# Side-chain substitutions in an antibody Fv modelled against an LprI family protein

The target is a lysozyme inhibitor LprI family protein from Pleomorphomonadaceae, possibly a single domain of it.

Target sequence: MTVCRRVVFSVLALTMATLSPAAGRAADPSFDCDRPKGEIETLICGDDELAALDVELAKAFAGALARSAANNVQDLRSSQDDWVKARNACRQADDKRGCAIDAYRKRLGEI

Starting Fv, with VH and VL each numbered sequentially: VH: EVQLVESGGGLVQPGGSLRLSCAASGFTGSFSIMSWVRQAPGKGLEWVASIIPEEGTADYADSVKGRFTISADTSKNTAYLQMNSLRAEDTAVYYCARTHLFHLLIDLWGQGTLVTVSS VL: DIQMTQSPSSLSASVGDRVTITCRASQDINKYLAWYQQKPGKAPKLLIYSTDNLNSGVPSRFSGSGSGTDFTLTISSLQPEDFATYYCQQDNGRLFTFGQGTKVEIK

Predicted structure:
């Protein structure tokens, strides 16, 4: 009986915690979260830190694209495509969130 | 649901000017490339200009360099095409288009606005 | 500037036919080629991006192939709703060039 009371309070506390933040809207990622493309995009849409990293990377990529010669952006674009594949491969990791965070931080250091 | 709505088309004499607007609604808060693509009556699609709004970097087709200027106001989610020294060959439907930056593909088109350059 | 040349300029076909449209770039564009469908009085619609990736909601009868300078759009079994004009486009993120279009008409 004591264990049931403790579980009930824990469930209520978790429910209240899950209702608190609207931070996902303030840190919406660079892609449409109504139609996420796969498991990792779904994870990003539900995680404020990942969404903020995605926005930061989108900003850095826009800057890199702007610094590129207009007729020679294929290497930048190809490296970004390869990076997106590597990020999405985090679906195979035991710690998918940690894998994705590391992927974003590594990419931000490269561009 | 992101939508693009063009405006500012109309009839103008050769040598005249027009300013087109492209208002975007439902922005997701990410950087985009905004483009203008035109289609002359009975002809194909021709890219005109693009801008990276947060960077201000603009690129132009050779056929319009020096005459057209693309700009963006990120606070209004609006891109503009200032068209000067208009010629008969500039007569076309002008489409606004968006490339979602992270996906690097045109994923959204406006309905088009008609520009007619005629005496 | 990169030139994009489509072939043929037009074709007539029957429902159920296999249709092939080609696009040639004047220089190597890697895989960064898109295909669009346009019906009269409407804006273009993205079909395929990066050579062979189908856009969401596009029927599986559409496919793309190629690399470098030579690209192909295939419709495996033409349907009545597929009568339209098709455009290829090189898309490098800064500069964009369209092919002249291929009109697919009902025989």
């Amino acid at each position: 009986m004591t264990v049931c009371r403790r579980v009930v309070f824990s469930v209520l506390a978790l429910t209240m915690a899950t209702l608190s933040p609207a931070a996902g809207r303030a840190a919406d990622p660079s892609f449409d979260c109504d139609r996420p493309k796969g498991e990792i995009e779904t994870l990003i849409c539900g995680d404020d830190e990942l969404a903020a990293l995605d926005v930061e990377l989108a900003k850095a990529f826009a800057g890199a694209l702007a610094r590129s010669a207009a007729n020679n952006v294929q290497d930048l674009r190809s490296s970004q495509d390869d990076w997106v594949k590597a990020r999405n491969a985090c679906r195979q990791a035991d710690d998918k969130r940690g894998c994705a965070i590391d992927a974003y931080r590594k990419r931000l250091g490269e561009i | 649901e992101v939508q693009l709505v063009e405006s500012g088309g109309g009839l103008v004499q050769p040598g005249g000017s027009l300013r087109l607007s492209c208002a975007a609604s439902g922005f997701t808060g990410s950087f985009s490339i905004m483009s203008w693509v035109r289609q002359a009556p009975g002809k194909g699609l021709e890219w005109v200009a693009s801008i990276i709004p947060e960077e201000g970097t603009a690129d132009y087709a050779d056929s319009v360099k020096g005459r057209f200027t693309i700009s963006a106001d990120t606070s209004k989610n609006t891109a503009y095409l200032q068209m000067n020294s208009l010629r008969a060959e500039d007569t076309a439907v002008y489409y606004c288009a968006r490339t979602h930056l992270f996906h690097l593909l045109i994923d959204l088109w406006g309905q088009g606005t008609l520009v007619t350059v005629s005496s | 500037d990169i030139q994009m040349t489509q072939s043929p300029s037009s074709l007539s076909a029957s429902v159920g036919d296999r249709v092939t449209i080609t696009c040639r770039a004047s220089q190597d564009i890697n895989k960064y080629l898109a295909w669009y469908q346009q019906k009269p009085g409407k804006a273009p619609k993205l079909l395929i991006y990066s050579t062979d990736n189908l856009n969401s909601g596009v029927p599986s009868r559409f496919s793309g192939s190629g690399s470098g300078t030579d690209f192909t759009l295939t419709i495996s079994s033409l349907q009545p709703e597929d009568f339209a004009t098709y455009y290829c486009q090189q898309d490098n993120g800064r500069l964009f060039t369209f092919g002249q279009g291929t009109k697919v008409e009902i025989k």

Every structure here is a prediction, and all statements about binding derive from those models rather than from measurement.

## 1. VH positions 102 and 104

Changing F to V at VH position 102 and L to I at VH position 104 is predicted to be neutral. F102 rests against target L57, whereas the smaller valine only grazes target S30 and V84. I104 preserves leucine's packing on target F61 and R77 and its backbone hydrogen bond to R77. VL D91 loses its salt bridge to R77. The starting design remains the reference.

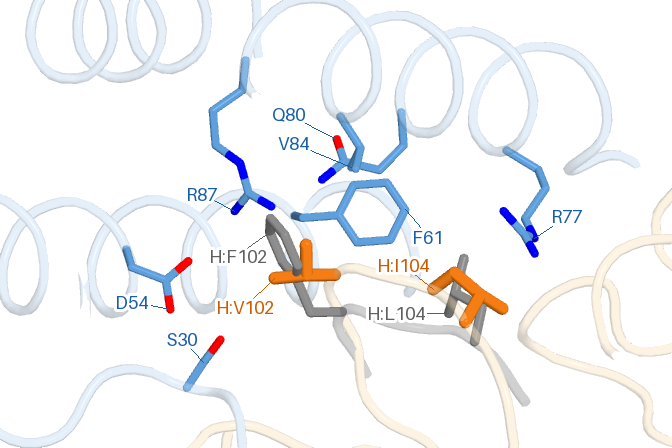
VH F102V and L104I near target S30, F61, R77 and V84, with old side chains gray, new ones orange and target residues blue. Only one of the repeated predictions is pictured each time, with dashes for its possible hydrogen bonds; the text follows the consensus of the predictions, so the two can differ.

## 2. VH positions 55 and 101

Substituting E to F at VH position 55 and L to V at VH position 101 gives a predicted gain. Both residues at 55 lie against target A62, G63 and A66, a helical patch that probably suits an aromatic ring better than a carboxylate. V101 keeps target F61 and A62 but gives up A58, and VL R94 loses a hydrogen bond to the A66 backbone. The pair, whose contributions are not separated here, enters the reference.

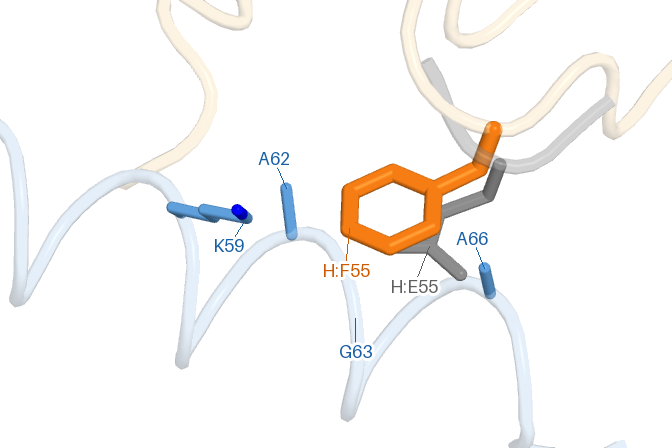
VH E55F beside target K59, A62, G63 and A66.

## 3. VH positions 29 and 100

Together, G to A at VH position 29 and H to N at VH position 100 are predicted to be deleterious. Glycine's marginal contact with target S30 disappears, and asparagine fails to reproduce histidine's hydrogen bond to that serine. The missing bond is a plausible cause, uncompensated by new packing of VH V101 on target L65. Neither substitution is kept.

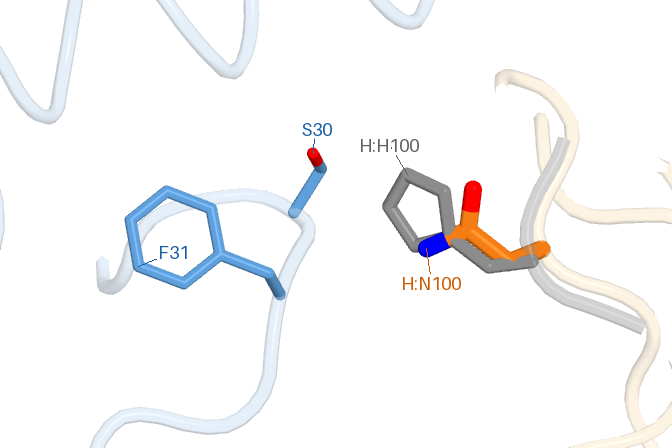
VH H100N with target S30 and F31.

## 4. VH position 27

The substitution F to G at VH position 27 is predicted to be harmless. The ring packs against target F31 and D32, while glycine makes no persistent contact, suggesting that this packing contributes little. The reference is unchanged.

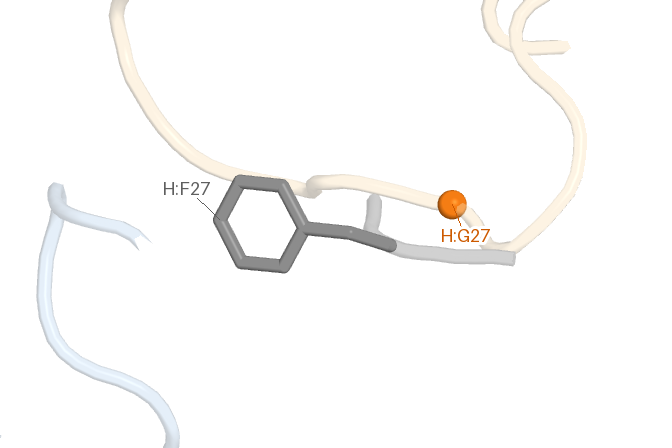
VH F27G, with the old binder overlaid on the new pose and no target residue near enough to draw.

## 5. VL position 31

For K to R at VL position 31, the predicted effect is neutral. Either cation forms a salt bridge with target D81. Arginine avoids lysine's close approach to the like-charged target K85, but without evident benefit, and lysine stays.

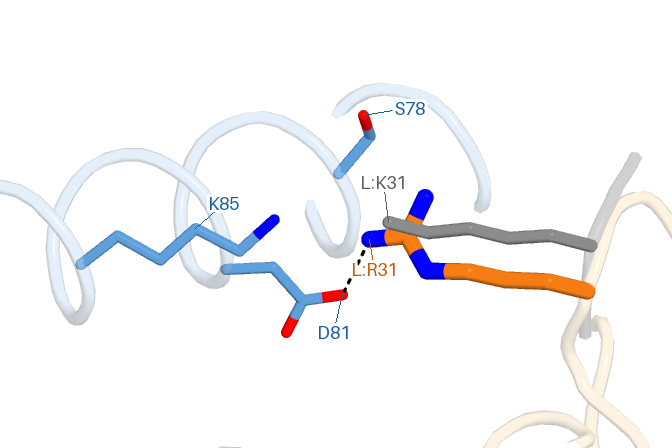
VL K31R near target S78, D81 and K85.

## 6. VH position 57

Exchanging T to V at VH position 57 brings neither a predicted gain nor a loss. These similarly shaped residues both pack on target A66, so the hydroxyl appears dispensable. Elsewhere, VH F31 picks up target V55 while VH L104 leaves target L65. The reference keeps threonine.

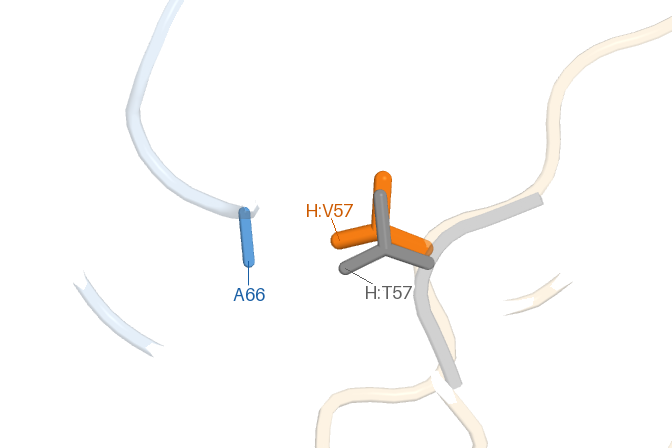
VH T57V beside target A66.

## 7. VL position 91

On its own, D to N at VL position 91 is predicted to be beneficial. Asparagine retains the backbone hydrogen bond to target R77 but gives up the salt bridge. An amide may cost less to desolvate than a carboxylate, though the contacts do not settle this.

VH F31 gains packing on target V55, and VH V101 replaces VH L104 against target L65. Meanwhile VL Y32 loses a hydrogen bond to the target S78 backbone, and VL N92 loosens from target Q74. This variant becomes the reference.

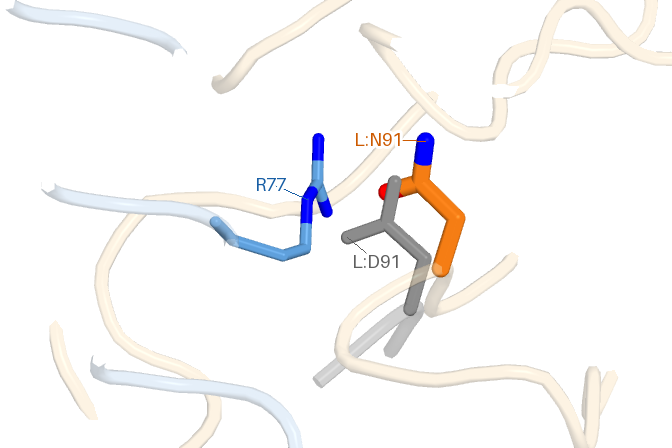
VL D91N with target R77.

## 8. VH positions 28 and 100, VL positions 32 and 91

This trial combines T to K at VH position 28, H to V at VH position 100, Y to N at VL position 32 and N to M at VL position 91. The result is a large predicted loss.

VH K28 retreats from target D28, and V100 forfeits histidine's hold on target S30 and F31. VL N32 lacks tyrosine's packing on target R77 and hydrogen bond to D81, while M91 loses the backbone bond to R77. New contacts from VL N30 to target Q74 and S78 evidently cannot compensate. No single cause is isolated, and all four are discarded.

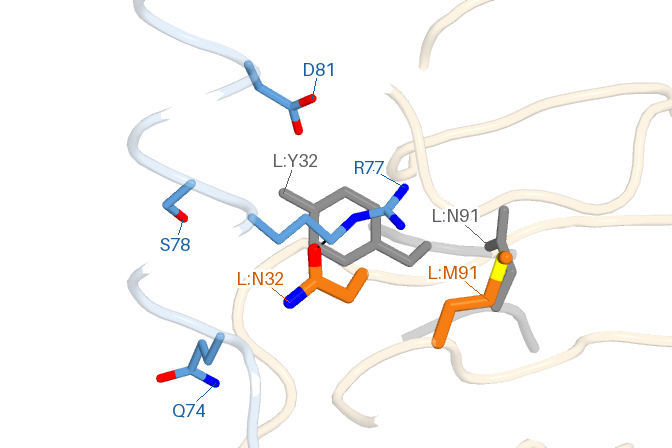
VL Y32N and N91M near target Q74, R77, S78 and D81.

## 9. VH position 31

Introducing F to Y at VH position 31 is predicted to be neutral. Both rings cover target V55, A58 and K59, so the added hydroxyl seems merely tolerated. The reference stands.

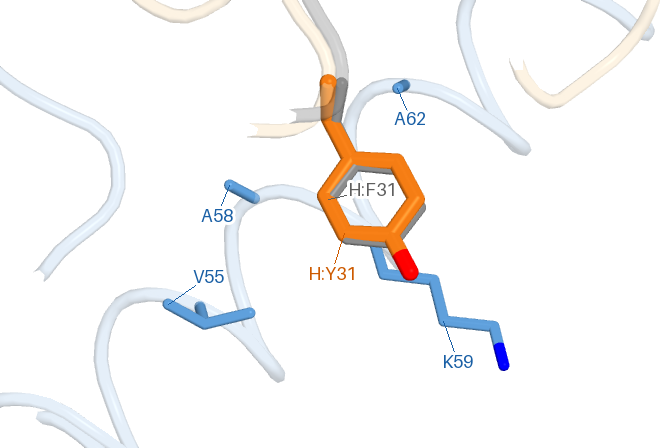
VH F31Y against target V55, A58, K59 and A62.

## 10. VH position 104 and VL position 92

Pairing L to D at VH position 104 with N to Y at VL position 92 is predicted to be harmful. D104 adds a salt bridge to target R77, and Y92 packs on target Q74, which asparagine only brushes. However, VH H103 loses its backbone bond to R77, and packing on target V55 and L65 is lost. Placing a carboxylate at this interface may cost more than the bridge returns. The pair is dropped.

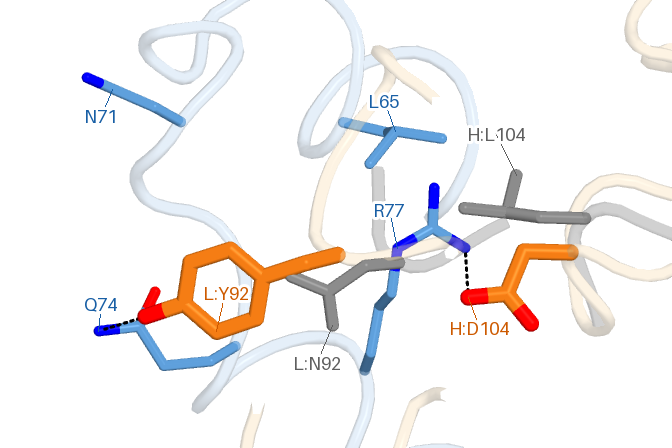
VL N92Y and VH L104D near target L65, N71, Q74 and R77.

## 11. VH position 31 and VL position 95

A predicted loss follows F to E at VH position 31 with L to Y at VL position 95. Glutamate still touches target V55 and K59, but loses A58 and forms no salt bridge with the lysine. Y95 packs on target A70 as leucine does. Removing the ring at 31 is therefore the likelier cause, and neither substitution is retained.

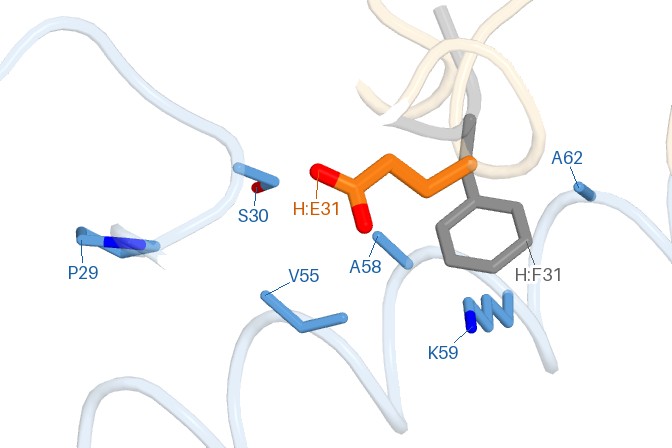
VH F31E near target V55, A58, K59 and A62.

## 12. VH position 55

The single substitution F to V at VH position 55 is predicted to be deleterious. Valine scarcely reaches target A62, G63 and A66, and VH V101 also loses A62, despite gains elsewhere at target S30 and K59. Hydrophobicity alone appears insufficient: such small target residues probably need a broad side chain to cover them. Phenylalanine stays.

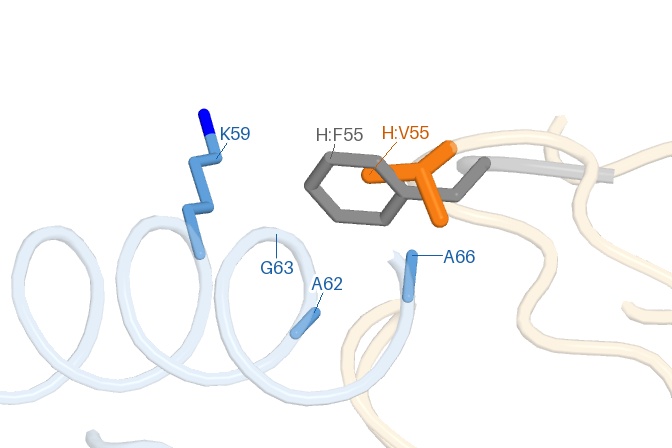
VH F55V beside target K59, A62, G63 and A66.

## 13. VH positions 29, 31 and 103, VL position 92

Combining G to A at VH position 29, F to Y at VH position 31, H to T at VH position 103 and N to Y at VL position 92 is predicted to be helpful. A29 makes no lasting contact, and Y31 preserves the existing packing. T103 keeps the backbone bond to target R77 while releasing V84. Y92 packs on target Q74, and VH H100 gains a hydrogen bond to the target S30 backbone.

Y31 is neutral alone, and the others are never isolated. The presence of A29 and Y92 here does suggest that the losses in trials 3 and 10 owe more to N100 and D104. All four substitutions join the reference.

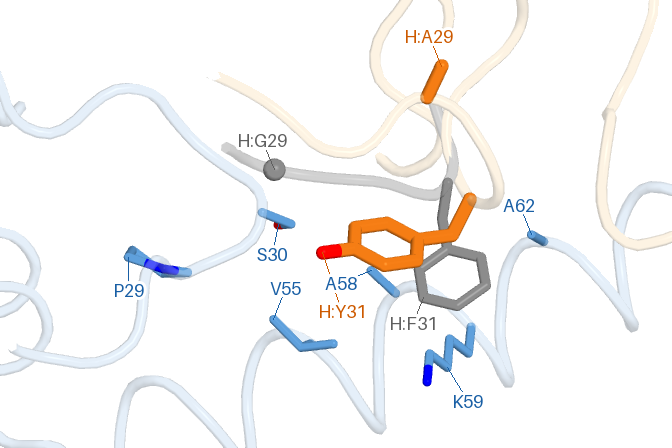
VH F31Y and G29A near target P29, S30, V55, A58 and K59.

## 14. VH positions 33, 52 and 59, VL position 32

In VH, I to Y at position 33, I to V at position 52 and D to L at position 59 accompany Y to S at VL position 32. The set is predicted to be strongly deleterious.

Y33 gains packing on target L65, but V52 withdraws from L65 and A66, and L59 loses a faint contact with target A70. VL S32 loses tyrosine's packing on target R77 and bond to D81. VH F55 and H100 also lose contacts with target A66 and S30, respectively. As in trial 8, removing VL Y32 coincides with a large loss, implicating it without proof. The set is rejected.

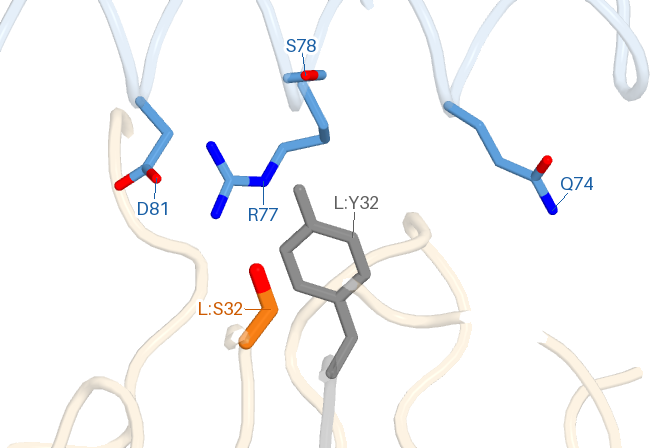
VL Y32S near target Q74, R77, S78 and D81.

## 15. VH position 57 and VL position 93

Making T to V at VH position 57 and G to T at VL position 93 is predicted to be neutral. Valine again packs on target A66. VL T93 trades glycine's slight contact with target A70 and V73 for packing on N71, to no apparent advantage. The reference is retained.

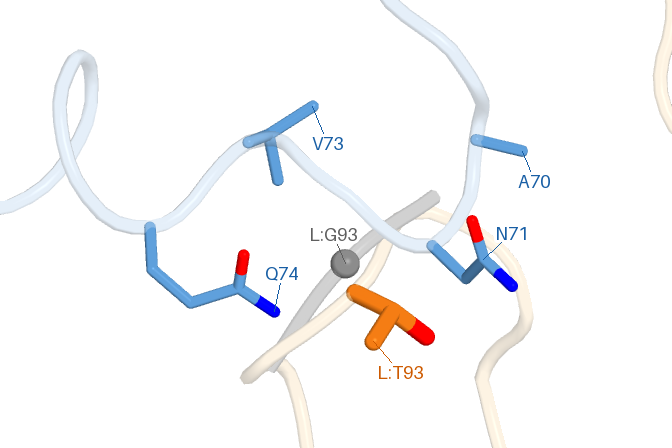
VL G93T near target A70, N71, V73 and Q74.

## The resulting design and the target's preferences

The best design is that of trial 13, carrying VH G29A, F31Y, E55F, L101V and H103T with VL D91N and N92Y. It shows a large predicted gain over the start, and its interface is modelled with confidence.

Final sequence: VH: EVQLVESGGGLVQPGGSLRLSCAASGFTASYSIMSWVRQAPGKGLEWVASIIPEFGTADYADSVKGRFTISADTSKNTAYLQMNSLRAEDTAVYYCARTHVFTLLIDLWGQGTLVTVSS VL: DIQMTQSPSSLSASVGDRVTITCRASQDINKYLAWYQQKPGKAPKLLIYSTDNLNSGVPSRFSGSGSGTDFTLTISSLQPEDFATYYCQQNYGRLFTFGQGTKVEIK

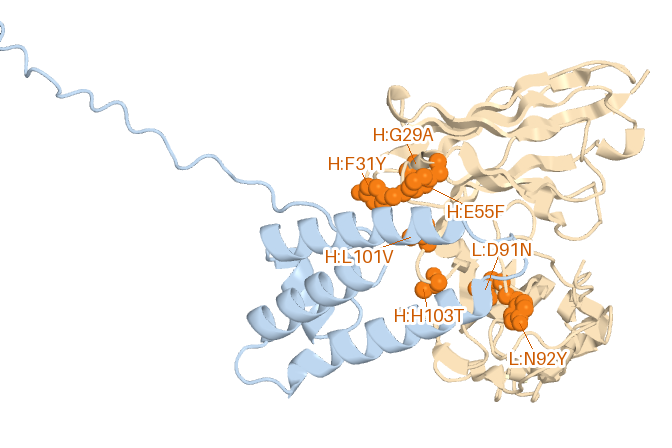
The final complex, with the target pale blue, the binder pale orange and side chains that differ from the start as orange spheres.

The predictions favor broad nonpolar cover of the target helix from V55 to A66: phenylalanine at VH 55, an aromatic ring at VH 31, and hydrophobic support from VH I52 and V101. Around target R77 and D81, they favor tyrosine at VL 32, asparagine over aspartate at VL 91, and preserved backbone hydrogen bonds to R77. Histidine at VH 100 appears to suit target S30. VH 27 and 57 and VL 31 accept the alternatives tried.

The models argue against shrinking VH 55 and, less conclusively because other substitutions accompany them, against replacing VL Y32 or VH H100 or placing acids at VH 31 and 104. Close packing and hydrogen bonds appear to serve this target better than added salt bridges to R77.